Interviewer: How does an antibody grip a surface that mixes charged side chains, exposed backbone and small greasy patches? The target is an Actinomycetota methylated-DNA--[protein]-cysteine S-methyltransferase.

Target sequence: MNKVAEFSSPFGNMFIAFNELGITGSALTQTTSLDQFCEKTKNFTGAGCEKISSLPQRLLKALTLWGKKHDDSGLIFDFGSSTSFQQNVWNACLAIPFGSTLSYGELAALVKNPKAARAVGSALGVNPFLILIPCHRVIGSDGNLGGYAGGINLKSFLLEVEEAK

Starting antibody Fv: VH: EVQLVESGGGLIQPGGSLRLSCVVSGFSLRSNQMSWIRQAPGKGLEWVSVIRSSGKTYYADSVKGRFTISRDSSQNTLYLQMNSLRAEDTAVYYCARGGKAFNAWGQGTLVTVSS VL: DIQMTQSPSPLSASVGDRVTITCQASQDIGSRLNWYQQKPGKAPKLLIHDASSLYAGVPSRFSGSGSGTDFTFTISSLQPEDIATYYCQQGYDLPRTFGGGTKVEIK

Predicted complex (target, then binder):
């Protein structure tokens, strides 16, 4: 059973899904409905969602540190049934500095599969932890933004906000 | 396979001008912030300038009004135009990817300002 | 401008020692503190970003901690290839500013 609450972030208002093991999903409320977000979270975790009015204090504290201080050390993710490759890619994204980018090829080299730029792109495309796991920081070596699970306009917006702050 | 290669350094008299170039490969300037950072011989690192992805530019007070950062995205080249050079501008100049943390660096080009 | 004060400088240690370098910011910078390694004649290299996050490909013997104004960089077991000058740098505000550096030498 996932619980879902809202959190006001520097990028806009967010849905946060979580269970007893950790965060199970995140997205901007401007880009998805609660029903769509819960359906995606159900498909990822195999469990439904219950909307609640407020985040638990430990999670709220961790998200506030992330939002105000760019400190993600308190964020604990439940990666569910994702593959080892997907988890390696998502963890490599966490190593990309705020306000910086890497290419898909650079990220593929980090997960020790330098020929796997397309597979890296596919893993990034199914990232259920939008913004919290910063896959928007991965772009083409030619400067093309490529794809993004929240859409290309959102990817551009996130990169612009990170540069400004 | 990310590379940044600076050129255009050399010996110049005070009051003179130089233009530094930084050719990048393995990534594009189009969607990246880029910075110049310098290091006087035997001294520490000093941030000089940044150009954001949008093209907006910022400068250290010590160079403001004299230096201009720019780019040509079609040639994947970053520039630093340095005018009214002073002895204290003597340094190795690095181009770097980033605007907050600098995650890729060139090997630098030496600028010496001396009469 | 945010002043960054680094200590010690220089630092001598033996292979295998735990090495600790501190960095103090003149104001609260949150966790926006980065660490670089510079070997003689080479460009700096990013090791740690945002106080504690290991940059991609950096060995796990390097670590960072702190927030606010006080930050610590640690090499858990010094290796011969770790001889370098280490710099802290704040990414909080413009102009970006660096500490004065800590040259790490082998005894």
């Amino acid at each position: 059973m996932n619980k879902v609450a809202e959190f006001s972030s520097p990028f806009g208002n967010m849905f946060i899904a979580f269970n007893e093991l950790g965060i199970t999903g995140s997205a901007l409320t401007q880009t998805t409905s609660l029903d769509q977000f819960c359906e995606k979270t159900k498909n990822f975790t195999g469990a439904g969602c219950e909307k609640i009015s407020s985040l638990p204090q430990r999670l709220l504290k961790a998200l506030t540190l992330w939002g105000k201080k760019h400190d993600d050390s308190g964020l604990i993710f439940d990666f569910g049934s994702s593959t080892s490759f997907q988890q390696n890619v998502w963890n490599a994204c966490l190593a990309i500095p705020f306000g910086s980018t890497l290419s898909y090829g650079e990220l593929a080299a980090l997960v020790k599969n330098p020929k796997a730029a397309r597979a890296v792109g596919s893993a990034l495309g199914v990232n259920p932890f939008l913004i919290l796991i910063p896959c928007h920081r991965v772009i083409g070596s030619d400067g093309n933004l490529g794809g993004y699970a929240g859409g290309i306009n959102l990817k551009s917006f996130l990169l612009e906000v990170e540069e400004a702050k | 396979e990310v590379q940044l290669v600076e050129s255009g350094g050399g010996l110049i008299q005070p009051g003179g001008s130089l233009r530094l170039s930084c050719v990048v490969s393995g990534f594009s300037l189009r969607s990246n912030q880029m910075s110049w950072i310098r290091q006087a011989p035997g001294k520490g690192l000093e941030w000089v300038s940044v150009i954001r992805s949008s093209g907006k530019t910022y400068y250290a007070d010590s160079v403001k009004g004299r230096f201009t950062i720019s780019r040509d995205s079609s040639q994947n080249t970053l520039y630093l135009q340095m005018n009214s050079l002073r002895a204290e501008d003597t340094a190795v100049y690095y181009c770097a990817r980033g605007g907050k943390a600098f995650n890729a660096w060139g090997q630098g080009t030496l600028v010496t300002v001396s009469s | 401008d945010i002043q960054m004060t680094q200590s010690p400088s220089p630092l001598s240690a033996s292979v295998g020692d735990r090495v600790t370098i501190t960095c103090q910011a003149s104001q609260d910078i949150g966790s926006r503190l980065n660490w670089y390694q510079q070997k003689p004649g080479k460009a700096p290299k990013l090791l740690i970003h945002d106080a504690s996050s290991l940059y991609a490909g950096v060995p796990s013997r390097f670590s960072g901690s702190g927030s606010g104004t006080d930050f610590t960089f640690t090499i858990s077991s010094l290796q011969p290839e770790d001889i370098a000058t280490y710099y802290c740098q704040q990414g909080y505000d413009l102009p970006r500013t660096f500490g004065g550096g800590t040259k790490v030498e082998i005894k």

Designer: Burying polar groups costs them their water, so they need replacement partners. All structures and outcomes here are computed, not measured. Binder residues carry HC (heavy chain) or LC (light chain), and the rest are the target's. Numbering is sequential along each chain.

Interviewer: What would you anticipate from HC Ser28 to Met?

Designer: A predicted decline in binding. Met keeps the backbone hydrogen bond with Ser141 and the Asp142 contact, and adds Gly143. But HC Ser31 loses its bond to Gly143, and LC Asp28 its salt bridge with Lys69, suggesting that bulk shifts the fit.

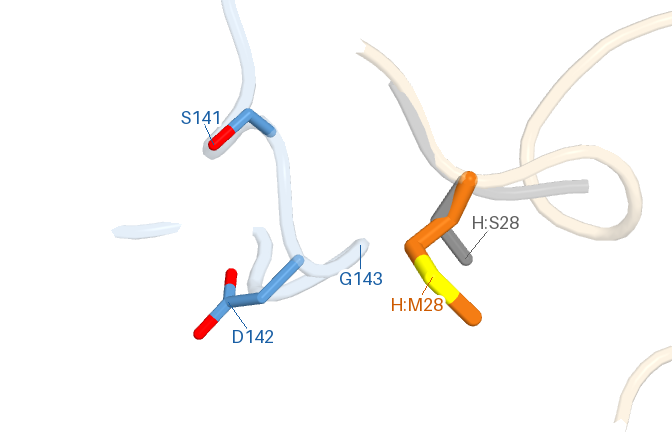
HC Ser28 to Met near Ser141, Asp142 and Gly143, with the old side chain gray, the new orange and target residues blue. Throughout, dashed lines are the polar contacts of just the one model drawn; only those that persist from model to model count as bonds in the text.

Interviewer: Is complex formation favoured by HC Ser53 to Asn with LC Arg32 to Tyr?

Designer: Disfavoured, in the prediction. Asn keeps only one of serine's hydrogen bonds to Glu163, the backbone one. Tyr holds His70 and gains Phe98, but drops the bond to Lys165's backbone. Either substitution could be responsible.

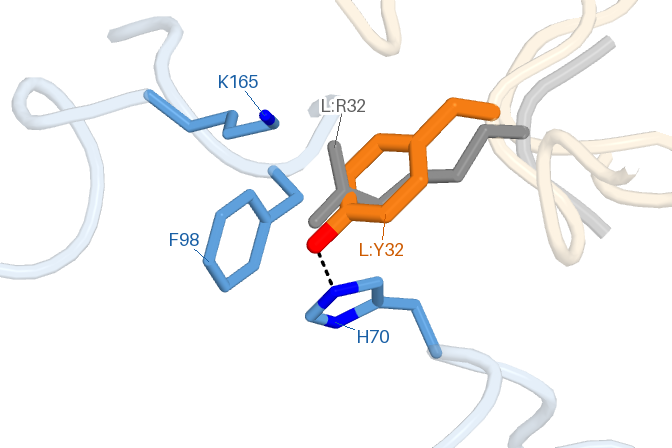
LC Arg32 to Tyr near His70, Phe98 and Lys165.

Interviewer: What's the likely effect of HC Ala101 to Ser?

Designer: Likely no real change. Ala rests against Pro97, while Ser grazes Pro97 and Ser100, its hydroxyl apparently adding nothing. The parent sequence stays.

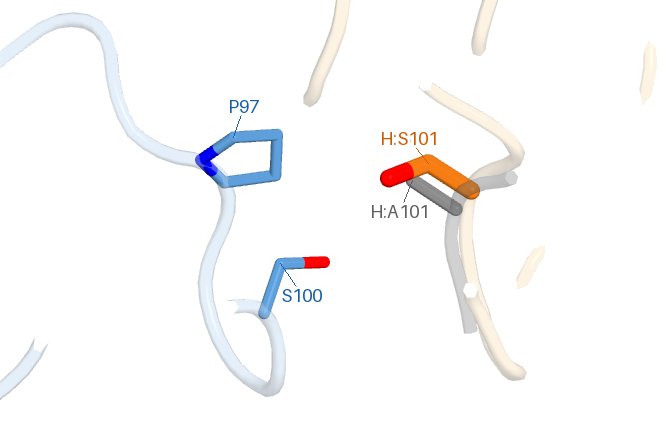
HC Ala101 to Ser near Pro97 and Ser100.

Interviewer: What would you expect from LC His49 to Tyr?

Designer: A large predicted decline, with no reliable bound arrangement. This framework histidine bonds to Ala95's backbone and lies against Ala95 and Pro97. The longer tyrosine may not fit.

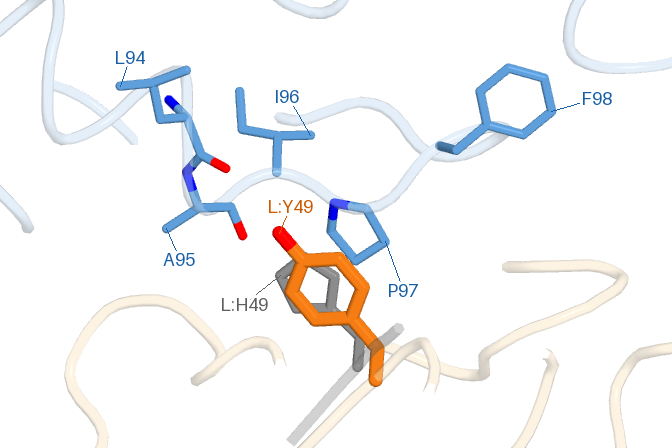
LC His49 to Tyr near Ala95 and Pro97.

Interviewer: Is binding favoured by HC Ser31 to Tyr with LC Ser31 to Ile?

Designer: Favoured, as modelled, and this variant becomes the parent sequence. Tyr trades a hydrogen bond to Gly143 for packing against Leu145, while Ile keeps the Asp71 contact. Covering a greasy leucine plausibly offsets lost polar contacts, including the Lys69 salt bridge, but neither substitution can be credited alone.

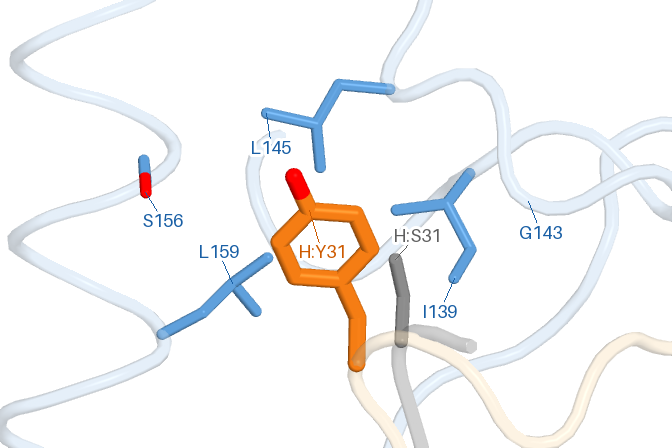
HC Ser31 to Tyr near Gly143 and Leu145.

Interviewer: What's the likely effect of HC Ser28 to Tyr?

Designer: Likely a loss in binding. The ring lies against Ser141 and Gly143, but the backbone bond with Ser141 goes, and new bonds elsewhere apparently don't compensate. As with Met, a larger residue seems unsuited to this loop.

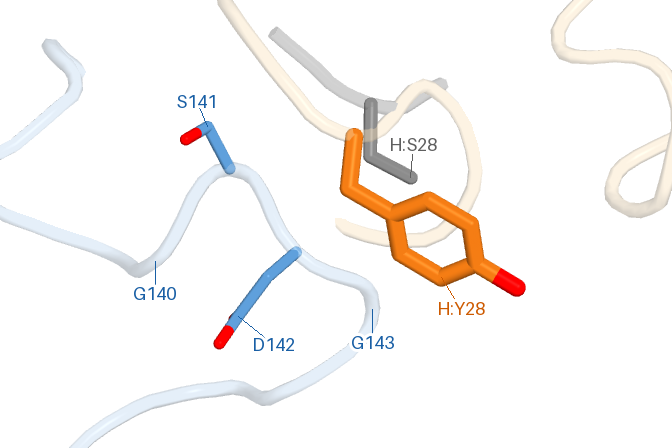
HC Ser28 to Tyr near Ser141, Asp142 and Gly143.

Interviewer: What do you anticipate from LC Arg32 to Trp with LC Tyr55 to Ser?

Designer: A steep predicted decline. Trp touches His70 and Phe98 without arginine's bonds to the Lys69 and His70 backbones. Ser gives up tyrosine's contact with Pro97. Both losses could matter.

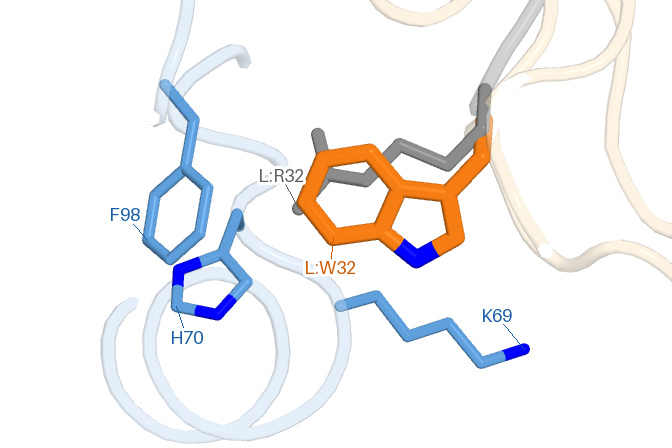
LC Arg32 to Trp near Lys69, His70 and Phe98.

Interviewer: Is complex formation favoured by HC Lys100 to Arg?

Designer: Favoured, by prediction, and it enters the parent sequence. By this stage Lys only leans on Phe98. Arg does that and bonds to the Glu162 and Ala164 backbones, probably because its broad guanidinium can bridge separate carbonyls. HC Gln33 also bonds to Gly99, and LC Asp50 to Phe98.

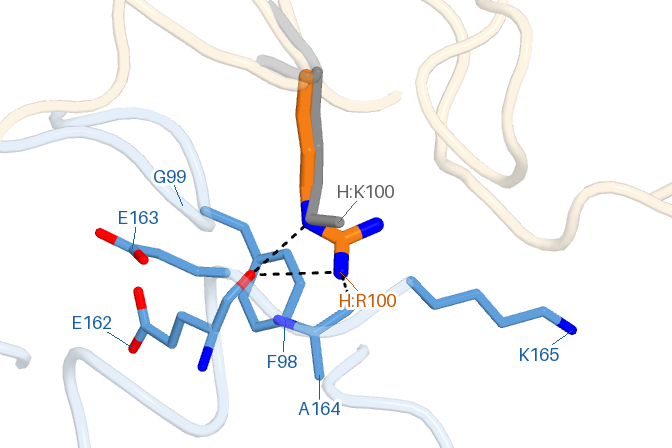
HC Lys100 to Arg near Phe98, Glu162 and Ala164.

Interviewer: What's the likely effect of HC Arg97 to His?

Designer: Likely a large loss. Arg forms a salt bridge with Glu106, whereas His, shorter and mostly neutral, merely brushes Thr101. Reach and charge probably both count.

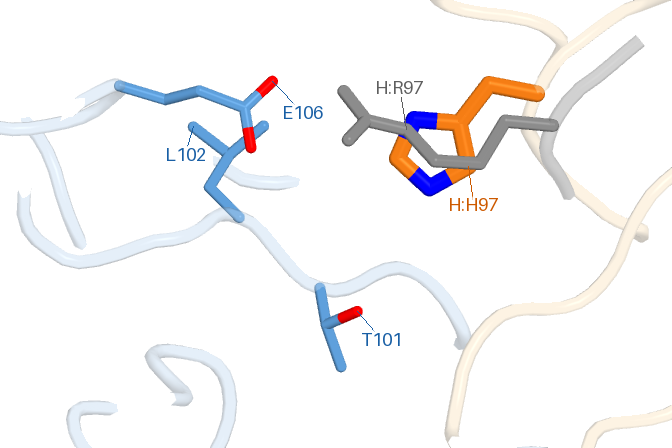
HC Arg97 to His near Thr101 and Glu106.

Interviewer: What would you expect from HC Arg100 to Val?

Designer: A predicted decline. Val still meets Phe98, but its side chain cannot bond to Glu162 or Ala164. HC Gln33 also lets go of Gly99.

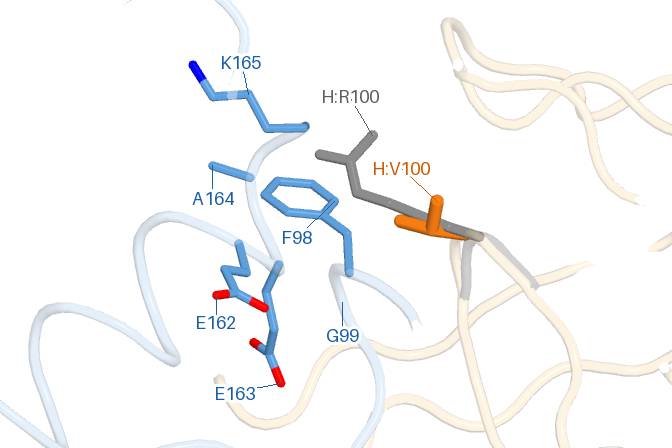
HC Arg100 to Val near Phe98, Glu162 and Ala164.

Interviewer: Is binding favoured by HC Gly26 to Tyr with LC Asp50 to Ile?

Designer: Strongly disfavoured in the prediction, which yields no trustworthy pose. Gly skims Ser103, Glu106 and Ser141, where a ring might crowd. Ile's side chain cannot replace aspartate's bond to Phe98's backbone. The causes can't be separated.

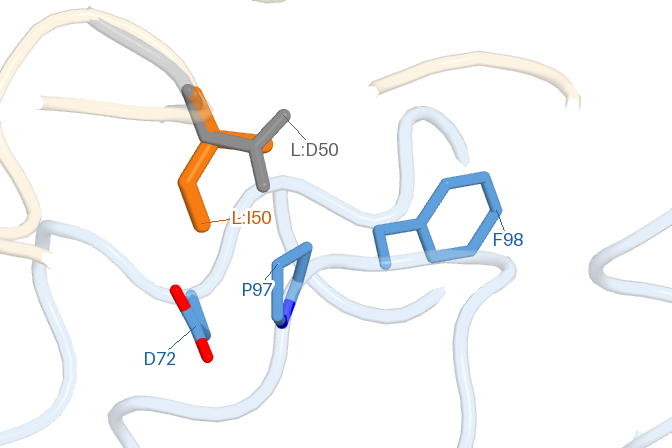
LC Asp50 to Ile near Asp72, Pro97 and Phe98, with the variant laid onto the earlier design's pose.

Interviewer: What's the likely effect of LC Arg32 to Thr?

Designer: Likely a large loss. Arg bonds to His70's backbone and lies against His70 and Phe98. Thr, presumably too short, makes no lasting contact. This lone substitution shows that the position matters in its own right.

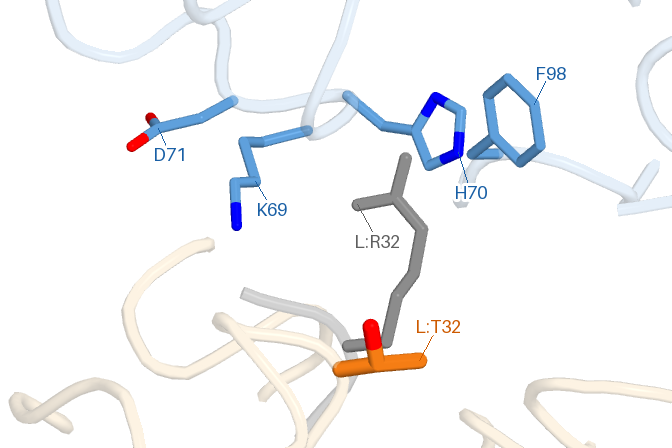
LC Arg32 to Thr near His70 and Phe98.

Interviewer: What do you anticipate from HC Gln33 to Asn?

Designer: A large predicted decline. Gln bonds to Gly99's backbone and rests against Glu163. Asn offers the same amide, one carbon shorter, and hardly reaches either, so length seems decisive.

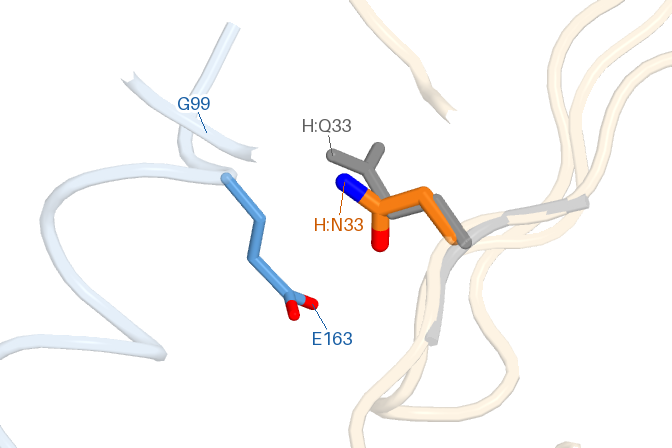
HC Gln33 to Asn near Gly99 and Glu163.

Interviewer: Is complex formation favoured by HC Arg97 to Asp with LC Arg32 to Phe?

Designer: Strongly disfavoured, with no dependable complex predicted. Asp would put negative charge where Arg paired with Glu106, and Phe's ring cannot replace the bond to His70's backbone. Either might suffice.

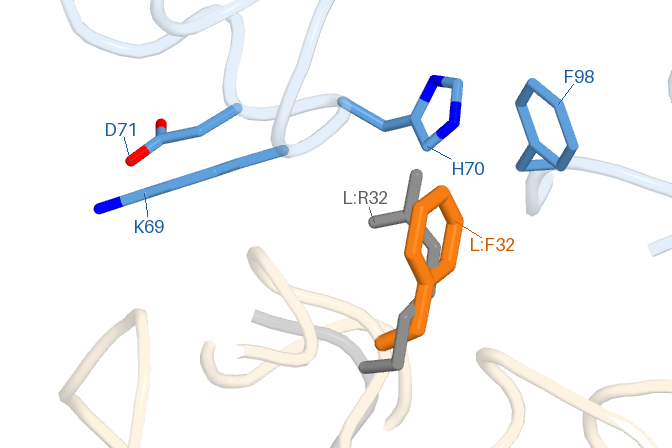
LC Arg32 to Phe near His70 and Phe98.

Interviewer: What's the likely effect of HC Arg100 to Ile?

Designer: Likely a loss. Like Val, Ile keeps Phe98 and forfeits the Glu162 and Ala164 bonds. The bonds from HC Gln33 and LC Asp50 go too. Hydrophobic contact alone seems insufficient here.

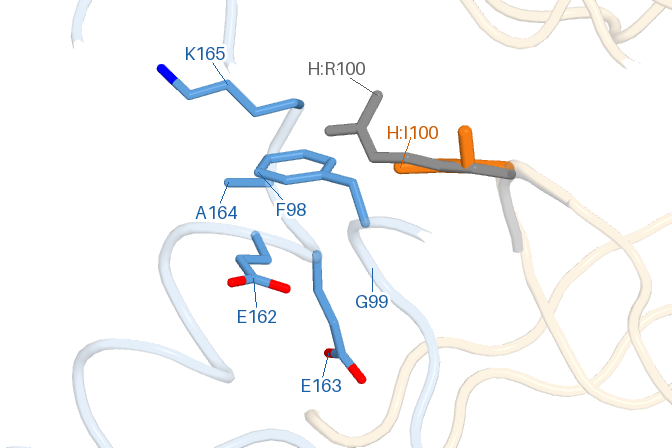
HC Arg100 to Ile near Phe98, Glu162 and Ala164.

Interviewer: What would you expect from HC Asn103 to Phe?

Designer: A predicted improvement, and it is carried forward. Asn only skirts Pro97 and Ser100 through Leu102, while Phe settles against Ser100 and Leu102, probably filling loose space. HC Tyr31 and HC Arg97 gain bonds to Thr101, and LC Asp28 regains Lys69.

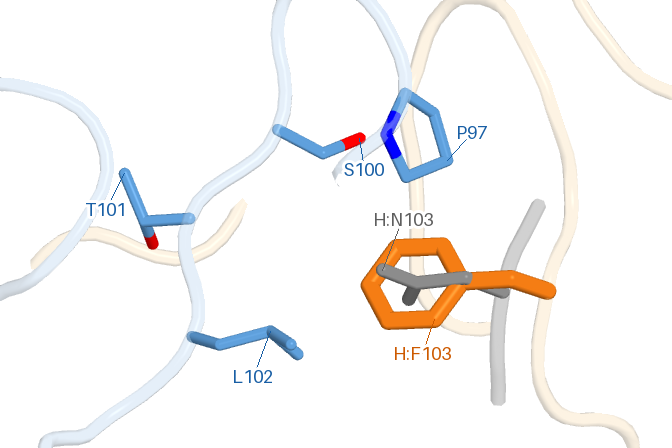
HC Asn103 to Phe near Ser100, Thr101 and Leu102.

Interviewer: Which design comes out best?

Designer: That variant, combining HC Ser31 to Tyr, LC Ser31 to Ile, HC Lys100 to Arg and HC Asn103 to Phe. Its predicted binding is far better than the starting design's, with a confidently modelled interface.

Final sequence: VH: EVQLVESGGGLIQPGGSLRLSCVVSGFSLRYNQMSWIRQAPGKGLEWVSVIRSSGKTYYADSVKGRFTISRDSSQNTLYLQMNSLRAEDTAVYYCARGGRAFFAWGQGTLVTVSS VL: DIQMTQSPSPLSASVGDRVTITCQASQDIGIRLNWYQQKPGKAPKLLIHDASSLYAGVPSRFSGSGSGTDFTFTISSLQPEDIATYYCQQGYDLPRTFGGGTKVEIK

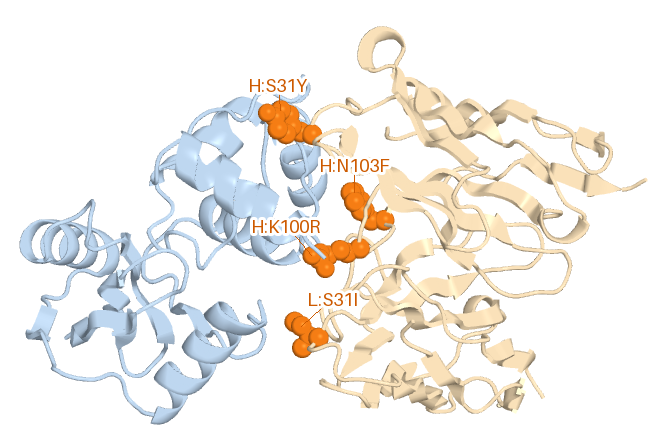
The whole final complex, target pale blue and binder pale orange, with side chains that differ from the start as orange spheres.

Interviewer: So what does this target want?

Designer: The predictions favour long polar side chains that reach its charges and exposed backbone: HC Arg97 for Glu106, HC Arg100 for Glu162 and Ala164, LC Arg32 for His70, and HC Gln33 for Gly99. They favour keeping LC His49 against Ala95, and rings beside the leucines: HC Phe103 at Leu102 and, less certainly, HC Tyr31 at Leu145, which arrives together with LC Ile31.

They disfavour bulk at HC Ser28, a larger ring at LC His49, and shortening those long polar residues or making them hydrophobic. Extra packing appears to pay best where it leaves those bonds intact.